# Editing a nanobody against a YCII-related protein

The target was a YCII-related domain-containing protein from a Chloroflexota bacterium.

Target sequence: MAKYMFLQYVDESKAPRPGTPELQQQIDAFARYLEEVQAAGVFLNGDPCQPSASGFSVTAHDGQAKTTNGPMHPQSPWLNGYFVLDCKDREEAGRWAAKNPAAKGGTVEVHPILSLM

Starting nanobody, numbered sequentially along the chain: EVQLVESGGGLVQPGGSLRLSCAASGFNFRYYGMSWVRQAPGKGLEWIGRINFKGDTDYNPSLKSLVTISRDNSKNTLYLQMNSLRAEDTATYYCARGPPFLFGPPSDIRYMDYWGQGTTVTVSS

Folding the sequences together gives this model.
């Protein structure tokens, strides 16, 4: 078993519009995903991010810090949230990434987390 | 069928406290986000706060000292505790369902897909 960080990258311009069947389907898809990862006993944590425009980046060089507002990269897709799952191996982590709703029209980037203990 | 039914409204004196309930049915409540919204007479909708699937809350800053949102997943029930009530808190109070995670700012009521019929709170001496 190892911990994997799942970074959800989405195109905010393609988000389902309020009052549409697509919004309802996306809400239900995330609820189902949560149900599945919790029922499988792999869920450790997960949080949504605020819209990408509220983010910022800081670079420090020679004691000088520079802050850039907004997402680090100027073009979609942007970080939308994350999960941490406790998976048997990379193959199981890949299966959970494929089931994540963000993988349909966006990308789920998966990183195994180093065990320092 | 998704149903949300608010209860616990009524007449309360200024300075009083009130706890509203929202009974949820027809969906797996524990995996959805939930919100409270109110509408004072003659006014627009005002977002109060939300609670996500794991119990984390966000509040309208102007109401944060007044309210506490909680959920009991074993009873499929959402709660709004209100304290130190004032006449300006007179409103119809609605619960609403949304995503377990956000699709936008937590105050964006356009991402709340099912709404209750509301319960009326009147703050008057």
């Amino acid at each position: 078993m190892a911990k994997y960080m799942f970074l959800q990258y989405v195109d905010e311009s393609k988000a389902p519009r309020p009052g549409t069947p697509e919004l309802q389907q996306q809400i239900d898809a995330f609820a189902r995903y949560l149900e599945e990862v919790q029922a499988a006993g792999v869920f450790l944590n997960g949080d949504p991010c605020q819209p990408s425009a509220s983010g910022f980046s800081v670079t420090a060089h020679d004691g000088q810090a520079k802050t850039t507002n907004g997402p680090m990269h100027p073009q979609s897709p942007w970080l939308n949230g994350y999960f941490v799952l406790d998976c048997k191996d990379r193959e199981e982590a890949g299966r959970w990434a494929a089931k994540n709703p963000a993988a349909k029209g966006g990308t789920v980037e998966v990183h195994p987390i180093l065990s320092l203990m | 069928e998704v149903q949300l039914v608010e209860s616990g409204g009524g007449l309360v004196q200024p300075g009083g406290s009130l706890r509203l309930s929202c009974a949820a049915s027809g969906f797996n409540f524990r995996y959805y986000g939930m919100s409270w919204v109110r509408q004072a007479p003659g006014k627009g909708l005002e977002w109060i706060g939300r609670i996500n699937f794991k119990g984390d809350t966000d509040y309208n800053p102007s109401l944060k000292s007044l309210v506490t949102i909680s959920r009991d997943n074993s009873k499929n029930t959402l709660y709004l505790q209100m304290n130190s009530l004032r006449a300006e808190d007179t409103a119809t109070y609605y619960c609403a369902r949304g995503p377990p995670f956000l699709f936008g700012p937590p105050s964006d009521i356009r991402y709340m897909d099912y709404w209750g019929q509301g319960t009326t709170v009147t703050v008057s001496s």

All structures and outcomes here were predicted by a model, and none was checked by experiment.

## 1. Positions 101 and 114

The first mutant made two CDR3 edits, F to L at position 101 and Y to N at position 114. F101 had rested against target F30, L34, D47, P48 and F83, while Y114 grazed target Q24. Predicted binding was essentially unchanged, and the starting design remained the running best. Leucine kept those partners except L34, suggesting that a smaller hydrophobic side chain could serve here.

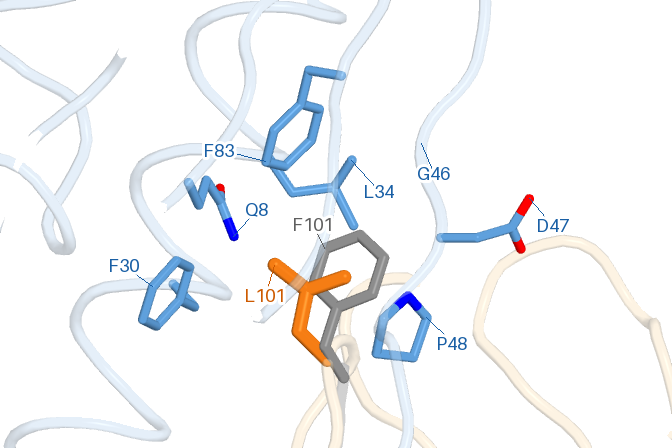
F to L at position 101 near target F30, D47 and F83, with the old side chain gray, the new one orange and target residues blue. Throughout, dashed lines are the polar contacts of just the one model drawn; the text goes by what most predictions agree on, which may be fewer bonds.

## 2. Positions 32 and 54

Next came Y to L at position 32 in CDR1 and K to Q at position 54 in CDR2. Y32 had touched target I27 and A31 and hydrogen-bonded to D28. K54 had formed a salt bridge with target D47 and hydrogen bonds to N45 and the G46 backbone. This mutant ranked far lower and could not be placed reliably on the target. Losing the hydroxyl, the positive charge or both probably mattered on this acidic surface.

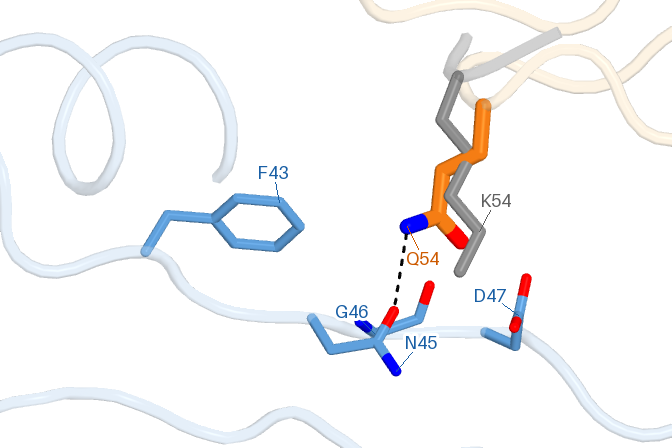
K to Q at position 54, beside target N45, G46 and D47.

## 3. Positions 52 and 58

N to S at position 52 and D to Y at position 58 altered CDR2 residues with no consistent target contact. The ranking hardly moved, and neither edit was kept. The new side chains also failed to engage the target, which likely explained the indifference.

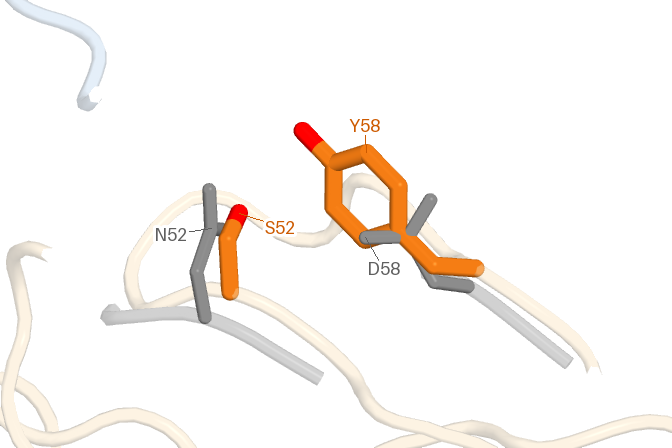
N to S at position 52 and D to Y at position 58, with no target residue near enough to draw.

## 4. Positions 110 and 111

In CDR3, R to L at position 110 accompanied Y to V at position 111. Both original residues had leaned on target P18, and Y111 also on L23. The pair was predicted to diminish binding. L110 made no lasting contact, V111 only brushed target L23 and I27, and binder F103 lost target L23, Q26 and I27. The shorter side chains apparently lacked the necessary reach.

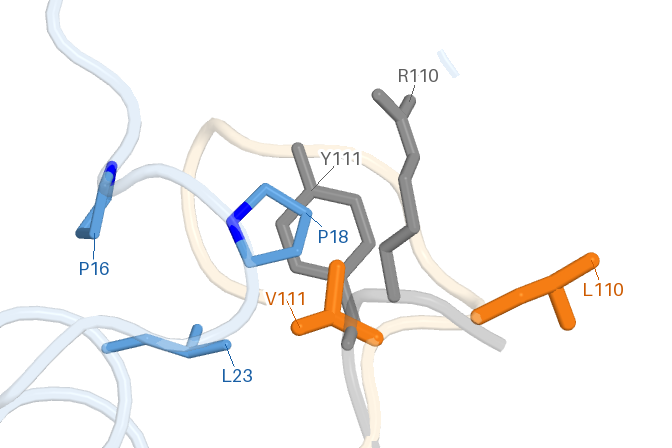
R to L at position 110 and Y to V at position 111, near target P18 and L23.

## 5. Positions 102 and 105

This CDR3 mutant combined L to G at position 102 with P to Y at position 105. L102 had skimmed target P48 and N80, and P105 had sat against target P51. It was predicted to bind better and became the running best. Y105 spread across target Q50, P51 and S54, while G102 made only glancing contact with P48. The ring's broader coverage was a plausible cause, though added loop flexibility may have contributed.

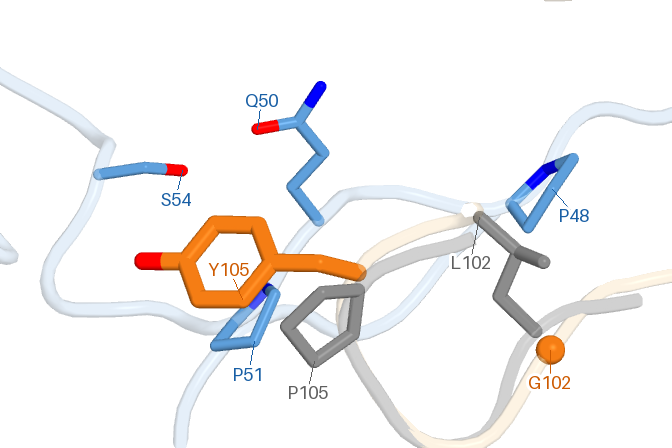
L to G at position 102 and P to Y at position 105, with target P48, Q50, P51 and S54.

## 6. Positions 32 and 106

Y to R at position 32 was paired with P to A at position 106. Y32 had engaged the target helix at I27, D28 and A31, and P106 lay against target Q50. By the model, the mutant was much less likely to bind, and no dependable pose emerged. Both replacements of Y32 had now fared badly, hinting that its ring mattered, although neither was tried alone.

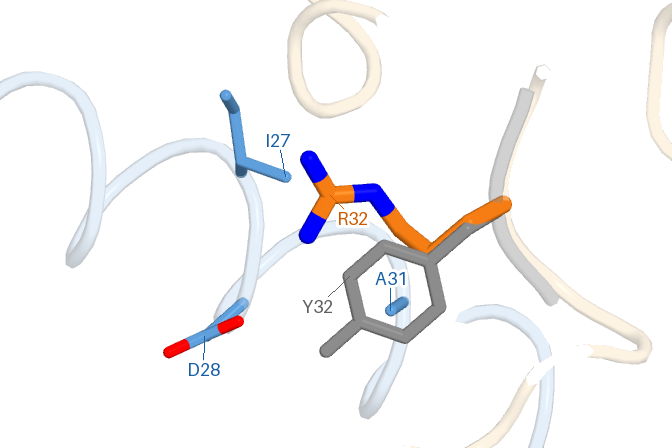
Y to R at position 32, laid onto the earlier design's pose beside target I27, D28 and A31.

## 7. Positions 105 and 113

Here the edits were Y to V at position 105 and D to N at position 113. Y105 had covered target Q50, P51 and S54, while D113 touched target I27 near the like-charged D28. Together they were predicted to destabilize the complex. V105 scarcely reached Q50 and P51. N113 gained a hydrogen bond to target Q24, but binder Y114 lost the one it had by then formed there. Reduced packing at 105 probably outweighed any relief of repulsion.

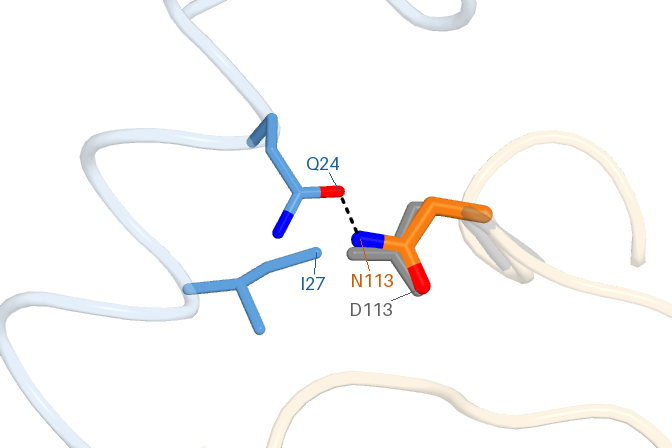
D to N at position 113, with target Q24 and I27.

## 8. Positions 101 and 113

F to V at position 101 came with D to R at position 113. F101 had nestled among target F30, G46, D47, P48 and F83, and D113 against target I27. The ranking fell sharply, with no trustworthy pose to inspect. Valine may have been too short for that site, or arginine too bulky for its own, despite a charge complementary to target D28.

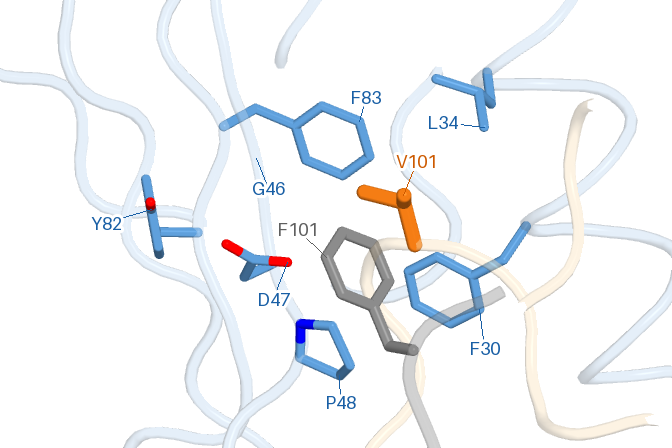
F to V at position 101, among target F30, P48 and F83.

## 9. Positions 101 and 104

F to L at position 101 returned, now with G to M at position 104. F101 had occupied the site around target F30 and F83, and G104 had grazed target P51. This mutant was predicted to bind much worse. L101 traded target F30 and P48 for L34 and F43, M104 met target N80, and binder R97 lost its salt bridge to target D28. Leucine had been tolerated in mutant 1, so methionine may have displaced the loop, though the surrounding sequence also differed.

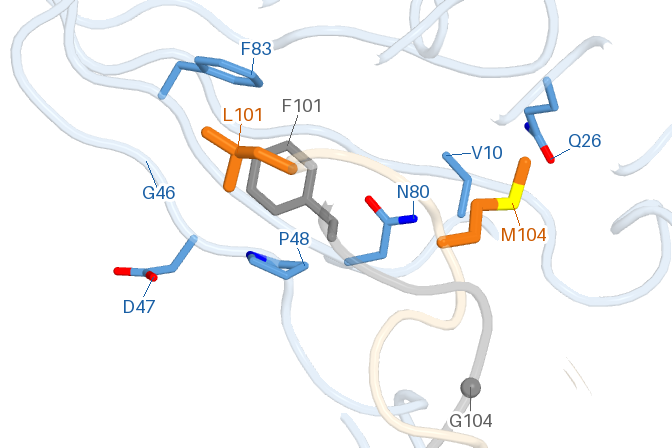
F to L at position 101 and G to M at position 104, near target D47, N80 and F83.

## 10. Positions 56 and 110

The next mutant carried D to R at position 56 and R to I at position 110. D56 had sat near the similarly negative target D47, and R110 against target P18. The edits were predicted to destabilize the complex severely, leaving its geometry uncertain. The charge reversal looked favorable on paper, and there were no contacts to explain the result, but mutant 4 had also suffered when R110 was replaced.

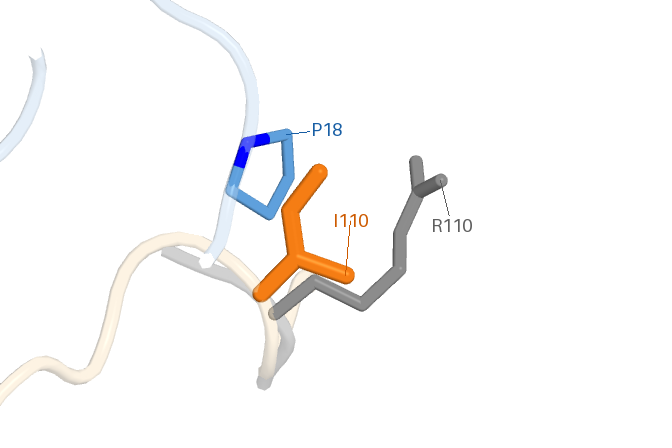
R to I at position 110, laid onto the earlier design's pose beside target P18.

## 11. Positions 101 and 104

F to W at position 101 was combined with G to S at position 104. F101 had contacted target F30, G46, D47, P48 and F83, while G104 lay at the edge of target P51. The pair was predicted to boost binding and was carried forward. W101 kept those partners and added target Q8, G81 and Y82. The binder's G102 backbone gained a hydrogen bond to target N80, while S104 remained peripheral. The larger ring probably filled the site better, although serine may have helped shape the loop.

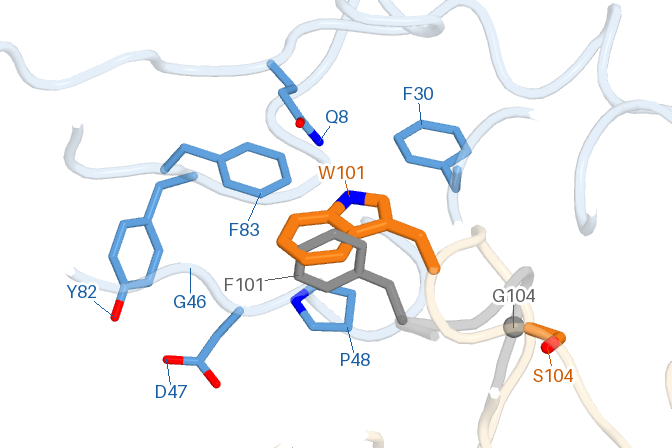
F to W at position 101 and G to S at position 104, with target Q8, F30, Y82 and F83.

## 12. Positions 33 and 100

G to A at position 33 joined P to G at position 100. G33 had made no persistent contact, whereas P100 had pressed on target F30, A31 and L34. The mutant ranked higher and took over as the running best. The contacts did not explain why: A33 stayed off the target, G100 merely brushed target P48, and W101 lost target Q8.

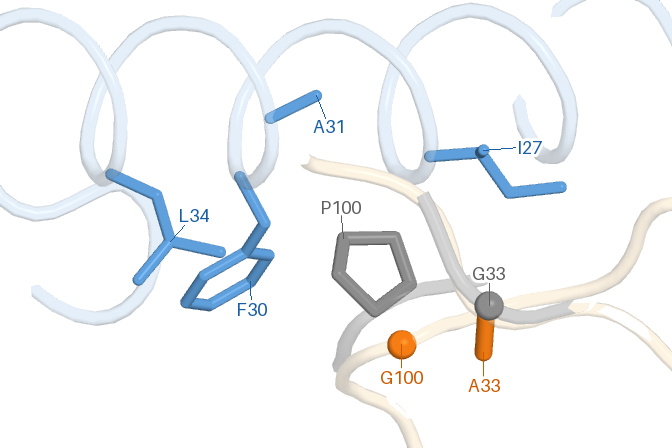
G to A at position 33 and P to G at position 100, near target F30, A31 and L34.

## 13. Positions 53 and 54

CDR2 received F to H at position 53 and K to R at position 54. F53 had covered target L34 and F43, and K54 had bonded to target N45, G46 and D47. Predicted binding stayed about level, so the running best stood. Arginine reproduced lysine's interactions, suggesting that either positive side chain suited the site. Histidine retained L34 but lost F43.

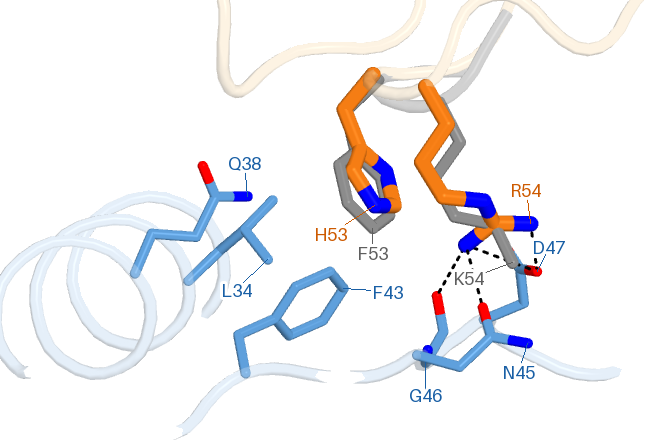
F to H at position 53 and K to R at position 54, with target L34, F43, N45 and D47.

## 14. Positions 53 and 103

This mutant had F to L at position 53 and F to S at position 103. F53 had touched target L34 and F43. F103, initially on the target helix, by now lay against target V10, D11, E12 and A15. By the model, binding became less likely. L53 hardly reached L34, and S103 hydrogen-bonded to target N80 and the C49 backbone. These polar contacts apparently could not replace the lost aromatic packing.

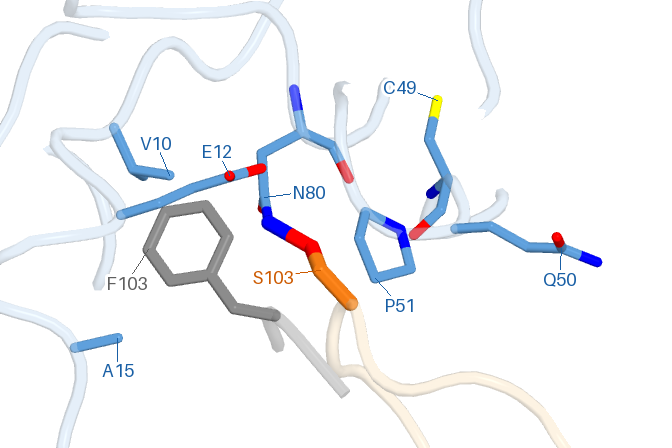
F to S at position 103, with target V10, A15, C49 and N80.

## 15. Positions 31 and 53

Y to L at position 31 went with F to V at position 53. Y31 had lain along target A31, L34 and E35, and F53 across target L34 and F43. The mutant was predicted to bind worse. L31 preserved tyrosine's partners, whereas V53 lost F43, pointing tentatively to position 53 as the cause.

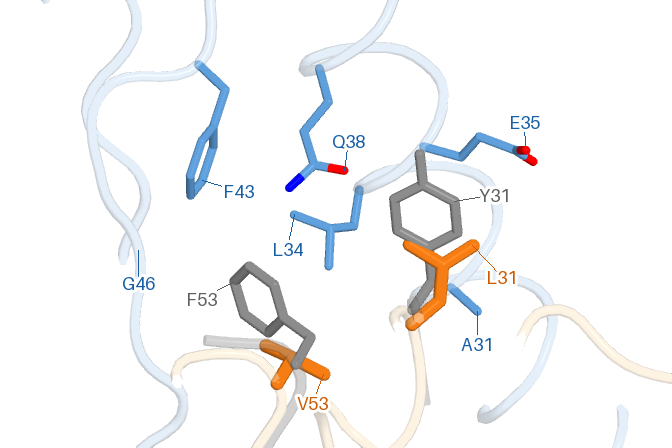
Y to L at position 31 and F to V at position 53, near target A31, L34, E35 and F43.

## 16. Positions 103 and 105

F to P at position 103 was coupled with Y to D at position 105. F103 had rested on the target patch around V10 and A15, and Y105 on target Q50, P51 and S54. The result ranked lower than the running best. P103 only skirted target C49, P51 and N80, and D105 held no contact. Removing both rings probably left these patches poorly covered.

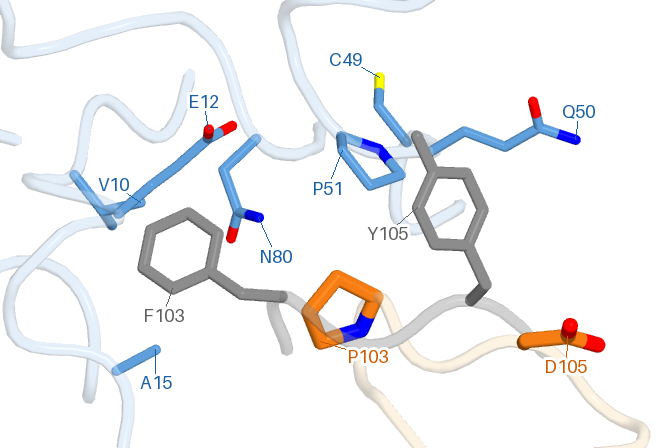
F to P at position 103 and Y to D at position 105, with target V10, A15, Q50 and P51.

## The overall best and what the predictions favor

Mutant 12 was the overall best, ranking far higher than the start, with a confidently predicted interface. It carried A33, G100, W101, G102, S104 and Y105.

Final sequence: EVQLVESGGGLVQPGGSLRLSCAASGFNFRYYAMSWVRQAPGKGLEWIGRINFKGDTDYNPSLKSLVTISRDNSKNTLYLQMNSLRAEDTATYYCARGPGWGFSYPSDIRYMDYWGQGTTVTVSS

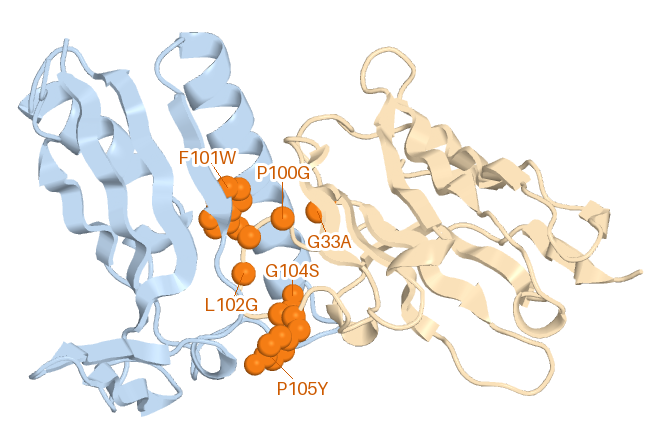
The whole final complex, with the target pale blue, the binder pale orange and side chains that differ from the start as orange spheres.

Because edits came in pairs, preferences at single positions remained inferences. The predictions favored large aromatics in CDR3: W101 against target F30, P48 and F83, F103 near target V10 and A15, and Y105 over target Q50, P51 and S54. Small residues suited binder positions 100, 102 and 104 between them.

Around that core, they favored Y32 on the target helix, a ring at binder position 53 beside target L34, and positive side chains at 54 and 97 facing target D47 and D28. Binder R110 and Y111 supplied the reach to target P18. The changes to avoid were added bulk at 104, shorter side chains at 110 and 111, and small or aliphatic replacements for the rings at 32, 53, 103 and 105, even when new hydrogen bonds came in exchange.